Interviewer: The binder covers a mostly helical surface of a tetratricopeptide repeat protein, where exposed leucines lie beside charged side chains. It is a nanobody, numbered sequentially rather than by an antibody scheme.

The target: MRYERAHGGTEEYYSHGTPAERWERAQLFFGAREYTAAARVLAGLVEETPEQTGPRLLLARAYYHSAQLRRAETELRIIVERDPVEHYARLMLGRTLERQGRHTEAGPHLRIASALTGDFPQD

The starting binder: EVQLVESGGGLVQPGRSLTLSCAASGFTFSKYHMGWYRQAPGKQRELVAAIGSRVTLYADSVKGRFTISRDNAKNSIYLQMNSLRPEDTALYYCAALGGGYSDKTYWGQGTQVTVSS

Backbone model:
Amino acid sequence: MRYERAHGGTEEYYSHGTPAERWERAQLFFGAREYTAAARVLAGLVEETPEQTGPRLLLARAYYHSAQLRRAETELRIIVERDPVEHYARLMLGRTLERQGRHTEAGPHLRIASALTGDFPQD
Amino acid sequence: EVQLVESGGGLVQPGRSLTLSCAASGFTFSKYHMGWYRQAPGKQRELVAAIGSRVTLYADSVKGRFTISRDNAKNSIYLQMNSLRPEDTALYYCAALGGGYSDKTYWGQGTQVTVSS
Repeated sequence: MRYERAHGGTEEYYSHGTPAERWERAQLFFGAREYTAAARVLAGLVEETPEQTGPRLLLARAYYHSAQLRRAETELRIIVERDPVEHYARLMLGRTLERQGRHTEAGPHLRIASALTGDFPQD
Repeated sequence: EVQLVESGGGLVQPGRSLTLSCAASGFTFSKYHMGWYRQAPGKQRELVAAIGSRVTLYADSVKGRFTISRDNAKNSIYLQMNSLRPEDTALYYCAALGGGYSDKTYWGQGTQVTVSS
């Protein structure tokens, strides 16, 4: 039997391994639609490498899909402040604001995101 | 064009073992995280196990009894199910998990596992 009796306590399960292993675990959780678990792993990664956009964007997406909309907004604003032309973070910020009922505030972000991807006619 | 074909299901007595297989085609298999899900009648589909290049995950209910593995040369994943219990009775699905630039998950048709005395 492979099963350790274990006690693989919840924190160890989510925080175990190298940064690369934890990144893959977060991606496995996210792909499996276990968004709360993905967010737990990703929050630690973001804390360790706060300048990296990849982990932060996936964290925001995990918060978005688990209905933690204020937390998603916080992370997305950090990305957009650092890189105003990051179109996907702009799109997600707009969508996050829409889910909160903040349509007037969402509009500018969605329009900028569309312009960055070419979804609207430019002239 | 994406195809996931599960096999190996059947009717077994409690305490026995089964191995499920999933053959994949129509995508670059080695680049995808893969998983096994199950759905019992009247219940939501739930994760059983998932596997990446160097990481595996297991639902708490199957940890220590089930083992997921992959063979990238055969474009296949497997689920070894030991010490089967009646509550493991479900339709088992193979999945190619989204999570990169795409959120799309691809599903197989499922293979039935029934554990009954």

How do they meet?

Designer: Every structure and outcome here is a prediction, with no binding measurements behind it. The binder's CDR1 and CDR2 loops cover the helix carrying target Glu24 and Leu28, while its framework and CDR3 reach target Gly31 and Ala32.

Interviewer: That design is our template until a variant outranks it. What about Gly98Phe, Gly100Asp and Tyr101Phe in CDR3? The glycines graze target Gly31 and Arg61 respectively, and the tyrosine has no regular partner.

Designer: Predicted binding is about the same, so the template stays. Binder Phe101 reaches target Leu58 and Arg61, but the binder shifts, losing a hydrogen bond to target Ala32 and a salt bridge to Glu24. Gains and losses may cancel.

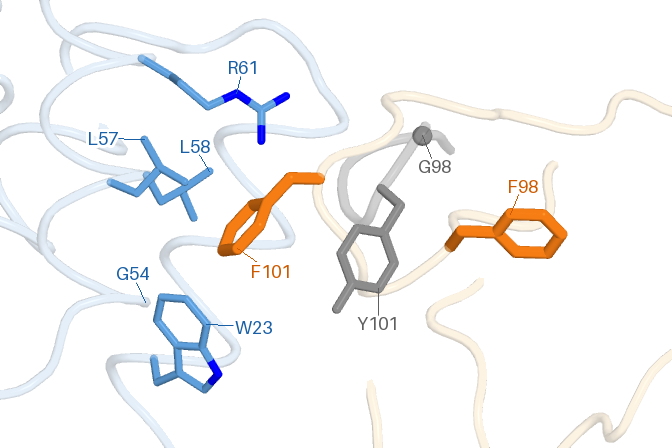
Tyr101Phe and Gly98Phe, with old side chains gray, new ones orange, and target residues including Leu58 and Arg61 blue. Each close-up shows one of several predicted models, with close polar atoms joined by dashes; the text goes by what most predictions agree on, which may be fewer bonds.

Interviewer: And His33Trp, Gly52Lys and Val55Ile? The CDR1 histidine touches target Gln27 and Leu28. In CDR2, the glycine skims target Glu24 and Leu28, and the valine contacts both, plus Glu21 and Arg25.

Designer: This variant ranks lower and cannot be placed reliably. All three residues grow, so crowding against the helix is plausible.

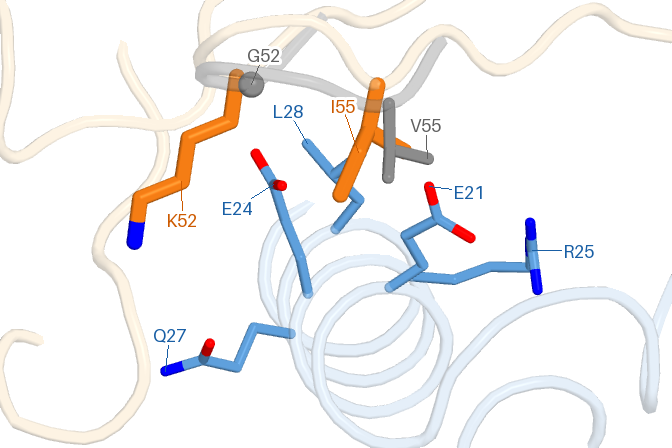
Val55Ile and Gly52Lys laid onto the template's pose, near target Glu24 and Leu28.

Interviewer: What of His33Asn, Val55Tyr, Gly100Trp and Lys104Asp? The histidine and valine share target Leu28, the glycine brushes target Arg61, and the lysine has no lasting contact.

Designer: Predicted affinity increases, and this becomes the template. In a shifted pose, binder Trp100 lies against target Trp23, Gly54, Leu57 and Leu58, with a backbone hydrogen bond to Arg61. Binder Tyr55 meets target Arg5, Glu21 and Arg25, and the asparagine keeps Leu28. Covering a hydrophobic patch with an indole probably helps, though no substitution is isolated.

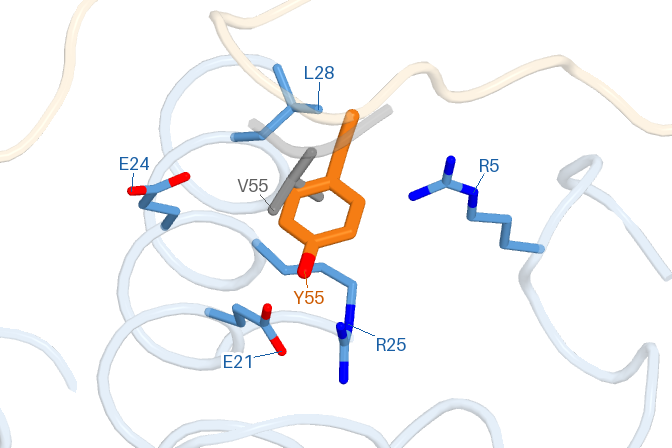
Val55Tyr beside target Arg5, Glu21 and Arg25.

Interviewer: Take Leu57Val, Tyr58Arg, Trp100Ser and Thr105Pro. The leucine touches target Tyr3, Leu28 and Phe29, the tyrosine meets target Glu4, the tryptophan covers that patch, and the threonine grazes target Gly31 and Arg33.

Designer: Computed binding goes down sharply, leaving no dependable pose. Shrinking two hydrophobic side chains may remove too much packing.

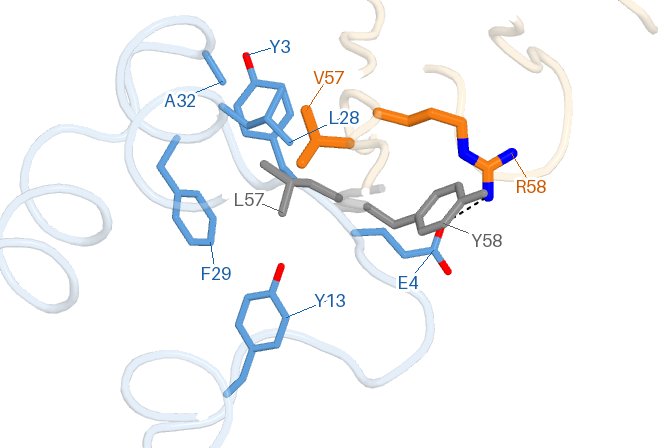
Leu57Val and Tyr58Arg near target Tyr3, Glu4, Leu28 and Phe29.

Interviewer: How about Arg54Lys, Leu57Met and Gly99Ile? The arginine forms salt bridges with target Glu21 and Glu24, the leucine sits as before, and the glycine's backbone bonds to target Arg61.

Designer: Predicted binding is far weaker. Two substitutions look conservative, but the placement is too uncertain to reveal a cause.

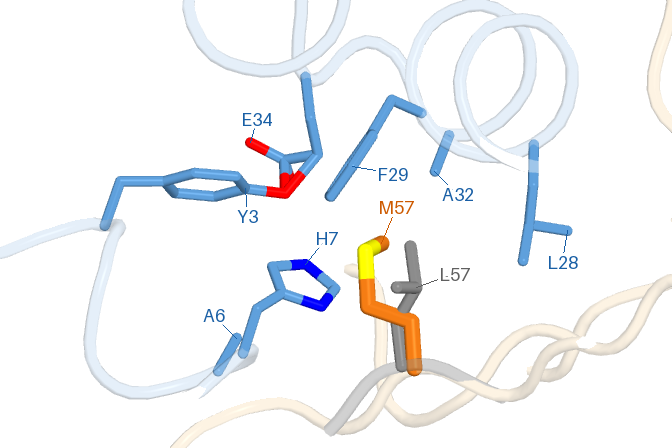
Leu57Met among target Tyr3, Leu28 and Phe29.

Interviewer: And Ser53Asn with Ala59Leu, in CDR2? The serine only brushes target Glu24, and the alanine has no consistent partner.

Designer: The modelled interaction gets weaker, and no clear pose emerges. Those sparse contacts don't explain it.

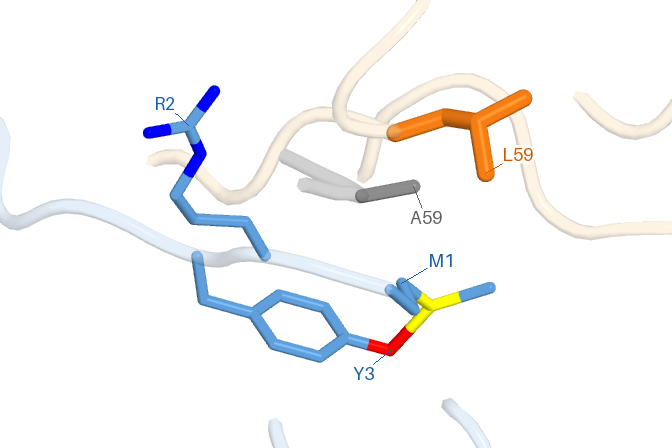
Ala59Leu beside target Met1, Arg2 and Tyr3.

Interviewer: Suppose Ser53Asn comes with Leu97Ile, whose CDR3 leucine rests against target Gly31 and Ala32?

Designer: That ranks far lower, with the binder's position unresolved. Neither substitution can be blamed separately.

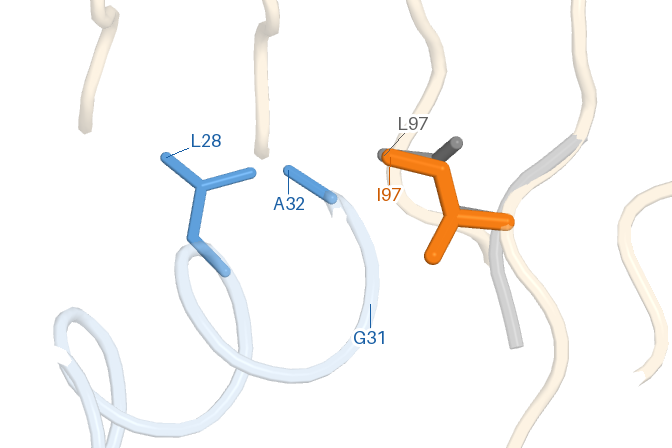
Leu97Ile laid onto the template's pose, near target Leu28, Gly31 and Ala32.

Interviewer: What about Asn33Leu and Arg54Gly? The asparagine touches target Leu28, and the arginine pairs with target Glu21 and Glu24.

Designer: Predicted affinity decreases greatly, without a trustworthy pose. Glycine may loosen CDR2, or leucine may suit binder position 33 less than a polar residue does.

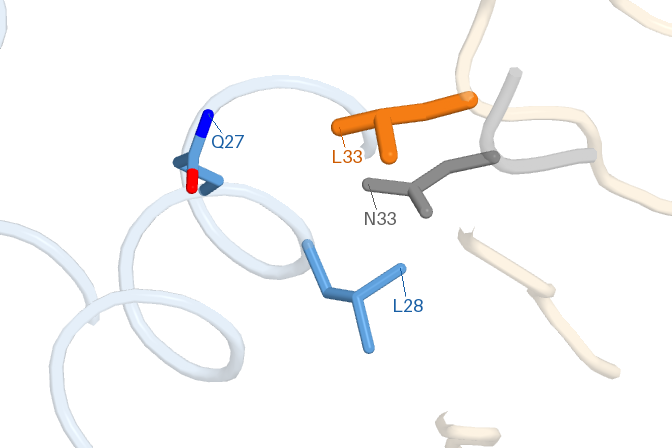
Asn33Leu beside target Gln27 and Leu28.

Interviewer: Consider Ala50Asp, Tyr55Trp and Gly98Ser. The alanine skims target Leu28 and Ala32, the tyrosine meets target Arg5, Glu21 and Arg25, and the glycine grazes target Gly31.

Designer: Computed binding goes down steeply. The arrangement is uncertain, but a charge beside nonpolar residues and a bulkier ring could both be costly.

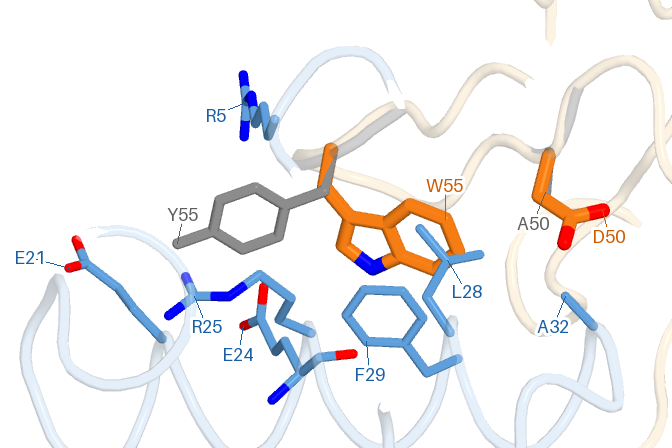
Tyr55Trp and Ala50Asp laid onto the template's pose, near target Arg25, Leu28 and Ala32.

Interviewer: And Tyr55Val, Ala59Leu and Leu97Ile? The tyrosine has those same partners, the alanine has no steady one, and the leucine meets target Gly31 and Ala32.

Designer: Predicted binding is much stronger, making this the template. The restored valine contacts target Glu21, Glu24 and Leu28, and binder Leu59 reaches target Arg2 and Tyr3, while the isoleucine makes only light contact. Binder Asn33 and Leu47 gain hydrogen bonds to target Gln27 and Tyr3, respectively. A better fit across the helix and the target's N-terminal loop may explain it.

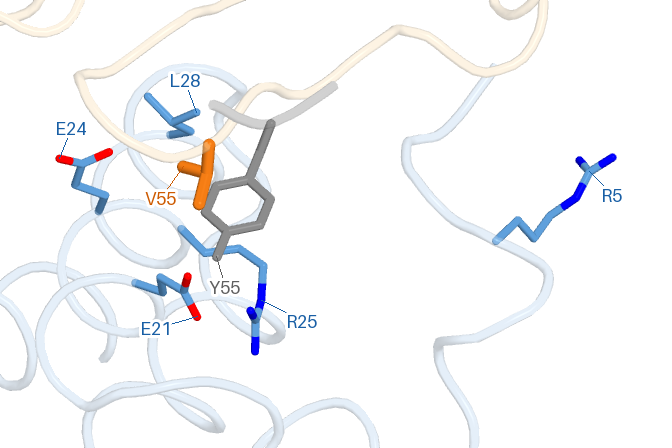
Tyr55Val beside target Glu21, Glu24 and Leu28.

Interviewer: What happens with Val55Gly, Leu59Ala, Gly99Pro and Trp100Asp? The valine and leucine hold those new contacts, the glycine bonds to target Arg61, and the tryptophan covers the hydrophobic patch.

Designer: The modelled interaction gets far weaker, with no settled placement. Stripping three nonpolar contacts together is the likely reason.

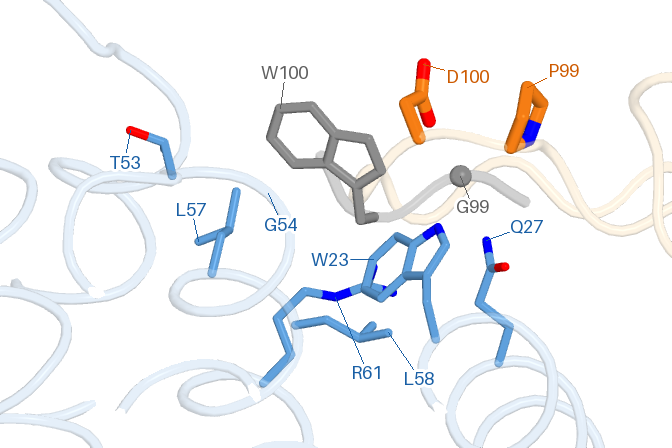
Trp100Asp and Gly99Pro near target Trp23, Leu58 and Arg61.

Interviewer: Take Arg54Lys, Leu57Trp, Trp100Leu and Tyr106Lys. The arginine pairs with target Glu24, and the leucine touches target Tyr3, Glu4, Leu28 and Phe29. The tryptophan occupies its patch, and the tyrosine has no stable contact.

Designer: It ranks far lower. Binder Lys54 lacks the salt bridge, and Leu100 misses target Trp23 and Thr53. Binder positions 47, 57 and 59 all lose target Tyr3. Thinner packing at both sites probably contributes.

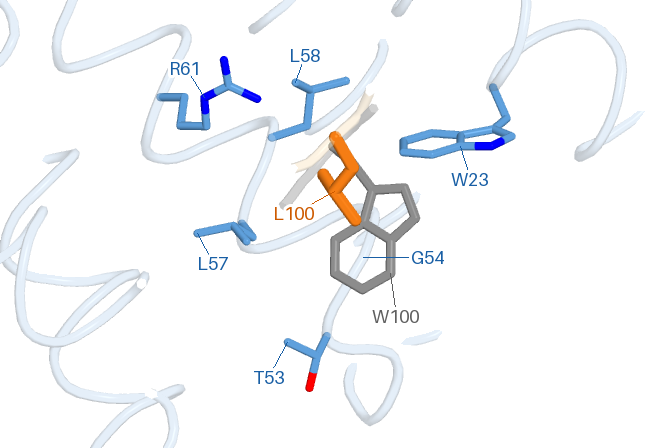
Trp100Leu among target Trp23, Thr53, Leu57 and Leu58.

Interviewer: How about Ser53Thr, Thr56Leu, Gly99Pro and Ser102Thr? Binder Ser53 hydrogen-bonds to target Glu24, the threonine grazes target Leu28, and the other two make backbone bonds to target Arg61.

Designer: Predicted affinity decreases sharply. Both new threonines keep their bonds and the leucine remains peripheral, but proline only skims target Arg61. Hydrogen bonds to target Gln27 and Arg5 also vanish. Those losses may outweigh new contacts with target Glu4 and Arg25.

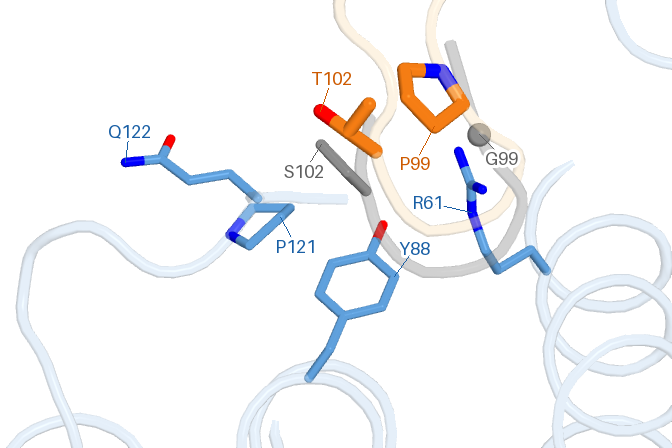
Ser102Thr and Gly99Pro near target Arg61 and Tyr88.

Interviewer: And Ser53Asn with Gly99Pro, starting from those same bonds to target Glu24 and Arg61?

Designer: Computed binding goes up, and this becomes the template. Both backbone bonds persist, binder position 53 loses its side-chain bond, and binder Val55 gains target Arg25. Proline might steady CDR3, but both substitutions also appear in lower-ranked variants, so their effects seem to depend on context.

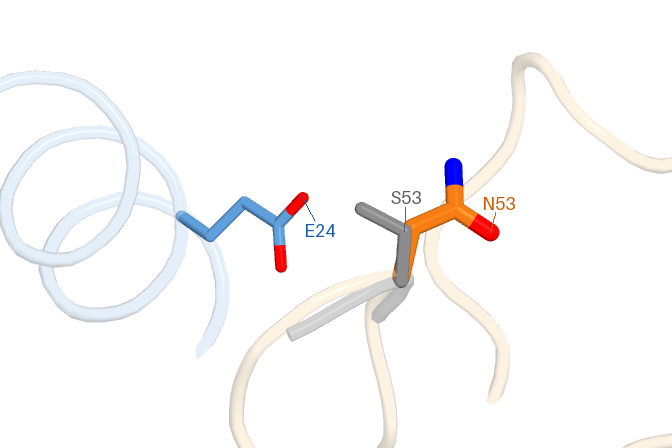
Ser53Asn beside target Glu24.

Interviewer: What of Ile51Ser and Asn53His? The isoleucine lightly contacts target Leu28, and the asparagine's backbone bonds to target Glu24.

Designer: Predicted binding is weaker. Both contacts survive, so the interface offers no explanation.

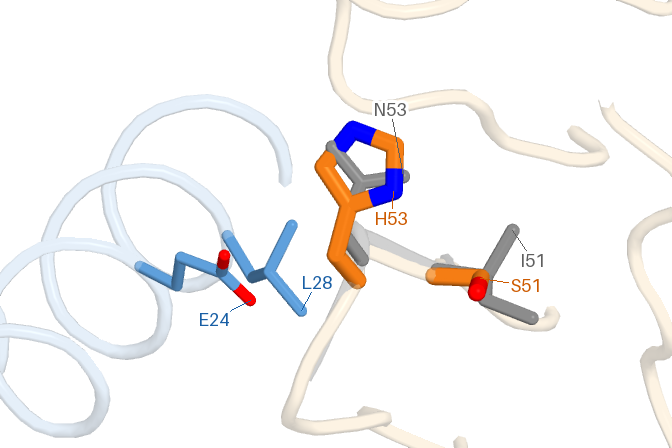
Asn53His and Ile51Ser near target Glu24 and Leu28.

Interviewer: Consider Val55Ser and Asp103Glu. The valine lies against target Glu21, Glu24, Arg25 and Leu28. The CDR3 aspartate forms salt bridges with target Arg61 and Arg95 and a hydrogen bond with Tyr88.

Designer: The modelled interaction gets much weaker. Serine bonds to target Glu24 but loses the valine's packing, while glutamate keeps only the Arg61 bridge. Nonpolar bulk and the acid's length may both matter.

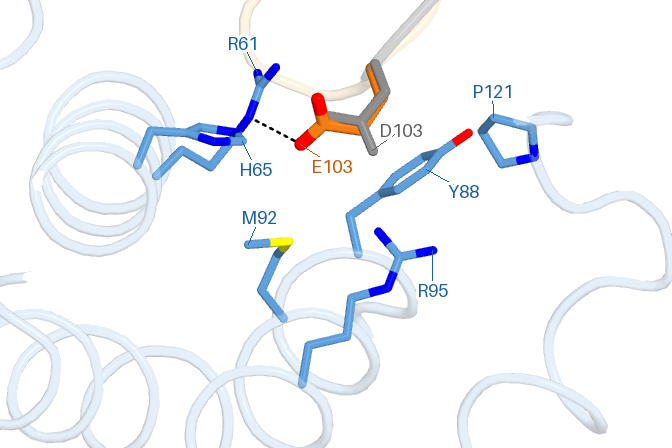
Asp103Glu among target Arg61, Tyr88 and Arg95.

Interviewer: And Asn33Lys, Arg54Asn and Ser102Ala? The asparagine bonds to target Gln27, the arginine contacts target Ala20, Glu21 and Glu24, and the serine's backbone bonds to target Arg61.

Designer: Computed binding goes down a long way, and the pose is unreliable. A long, charged lysine may fit poorly beside target Leu28, though its share is unknown.

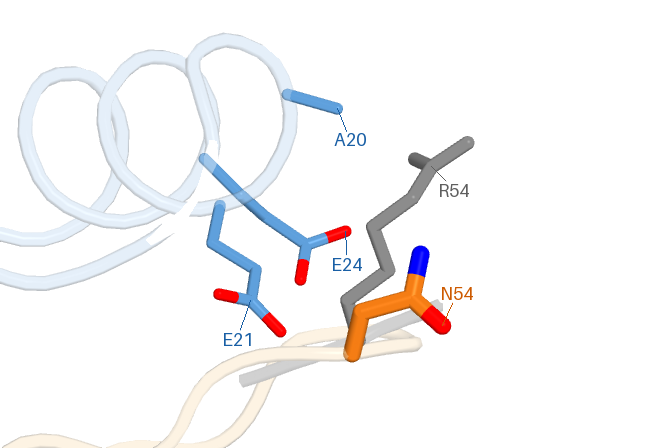
Arg54Asn near target Ala20, Glu21 and Glu24.

Interviewer: What about Arg54Thr and Tyr101Asn? The arginine has those same partners, and the tyrosine brushes target Arg61 and Tyr88.

Designer: Predicted affinity is essentially unchanged, so the template stays. Threonine hydrogen-bonds to target Glu24 through backbone and side chain, perhaps compensating for the missing salt bridge. Binder Val55 loses target Leu28, and binder Asp103 its bridge to target Arg61, without evident net cost.

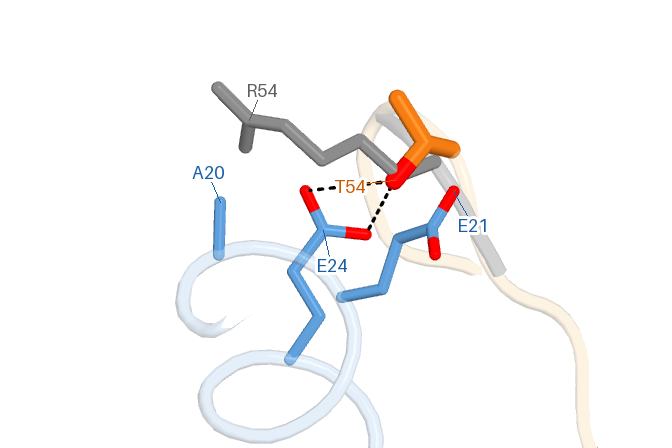
Arg54Thr near target Ala20, Glu21 and Glu24.

Interviewer: Which design ranks highest overall?

Designer: The one carrying His33Asn, Ser53Asn, Ala59Leu, Leu97Ile, Gly99Pro, Gly100Trp and Lys104Asp. Its predicted binding is far stronger than the starting design's, and its interface is modelled with confidence.

Its sequence: EVQLVESGGGLVQPGRSLTLSCAASGFTFSKYNMGWYRQAPGKQRELVAAIGNRVTLYLDSVKGRFTISRDNAKNSIYLQMNSLRPEDTALYYCAAIGPWYSDDTYWGQGTQVTVSS

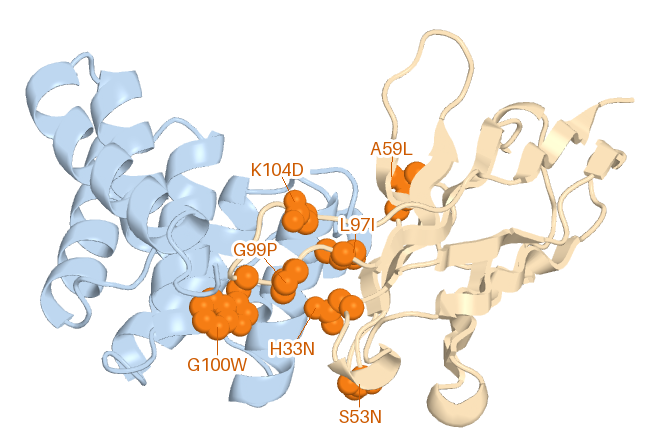
The final complex, with the target pale blue, the binder pale orange, and side chains that differ from the start as orange spheres.

Interviewer: So what does this target want from a binder?

Designer: The predictions favor nonpolar packing bordered by polar bonds, although every variant changes several positions at once. They favor tryptophan at binder position 100, over target Trp23, Leu57 and Leu58. They also favor aliphatic side chains in CDR2: Val55 against the helix, Leu57 against target Tyr3, Leu28 and Phe29, and Leu59 against the target's N-terminal loop.

Around these, binder Asn33 offers a small amide to target Gln27, CDR2 backbones hold target Glu24, and CDR3 backbones hold target Arg61. Acids suit the target's arginines: binder Glu46 and Asp60 pair with target Arg2 and Arg5, and binder Asp103 with target Arg61 and Arg95. Binder position 54 accepts arginine or threonine, each bonding to target Glu24.

The predictions disfavor combinations that shrink the hydrophobic anchors, crowd the helix, put charge beside target Leu28 or lose hold of target Tyr3.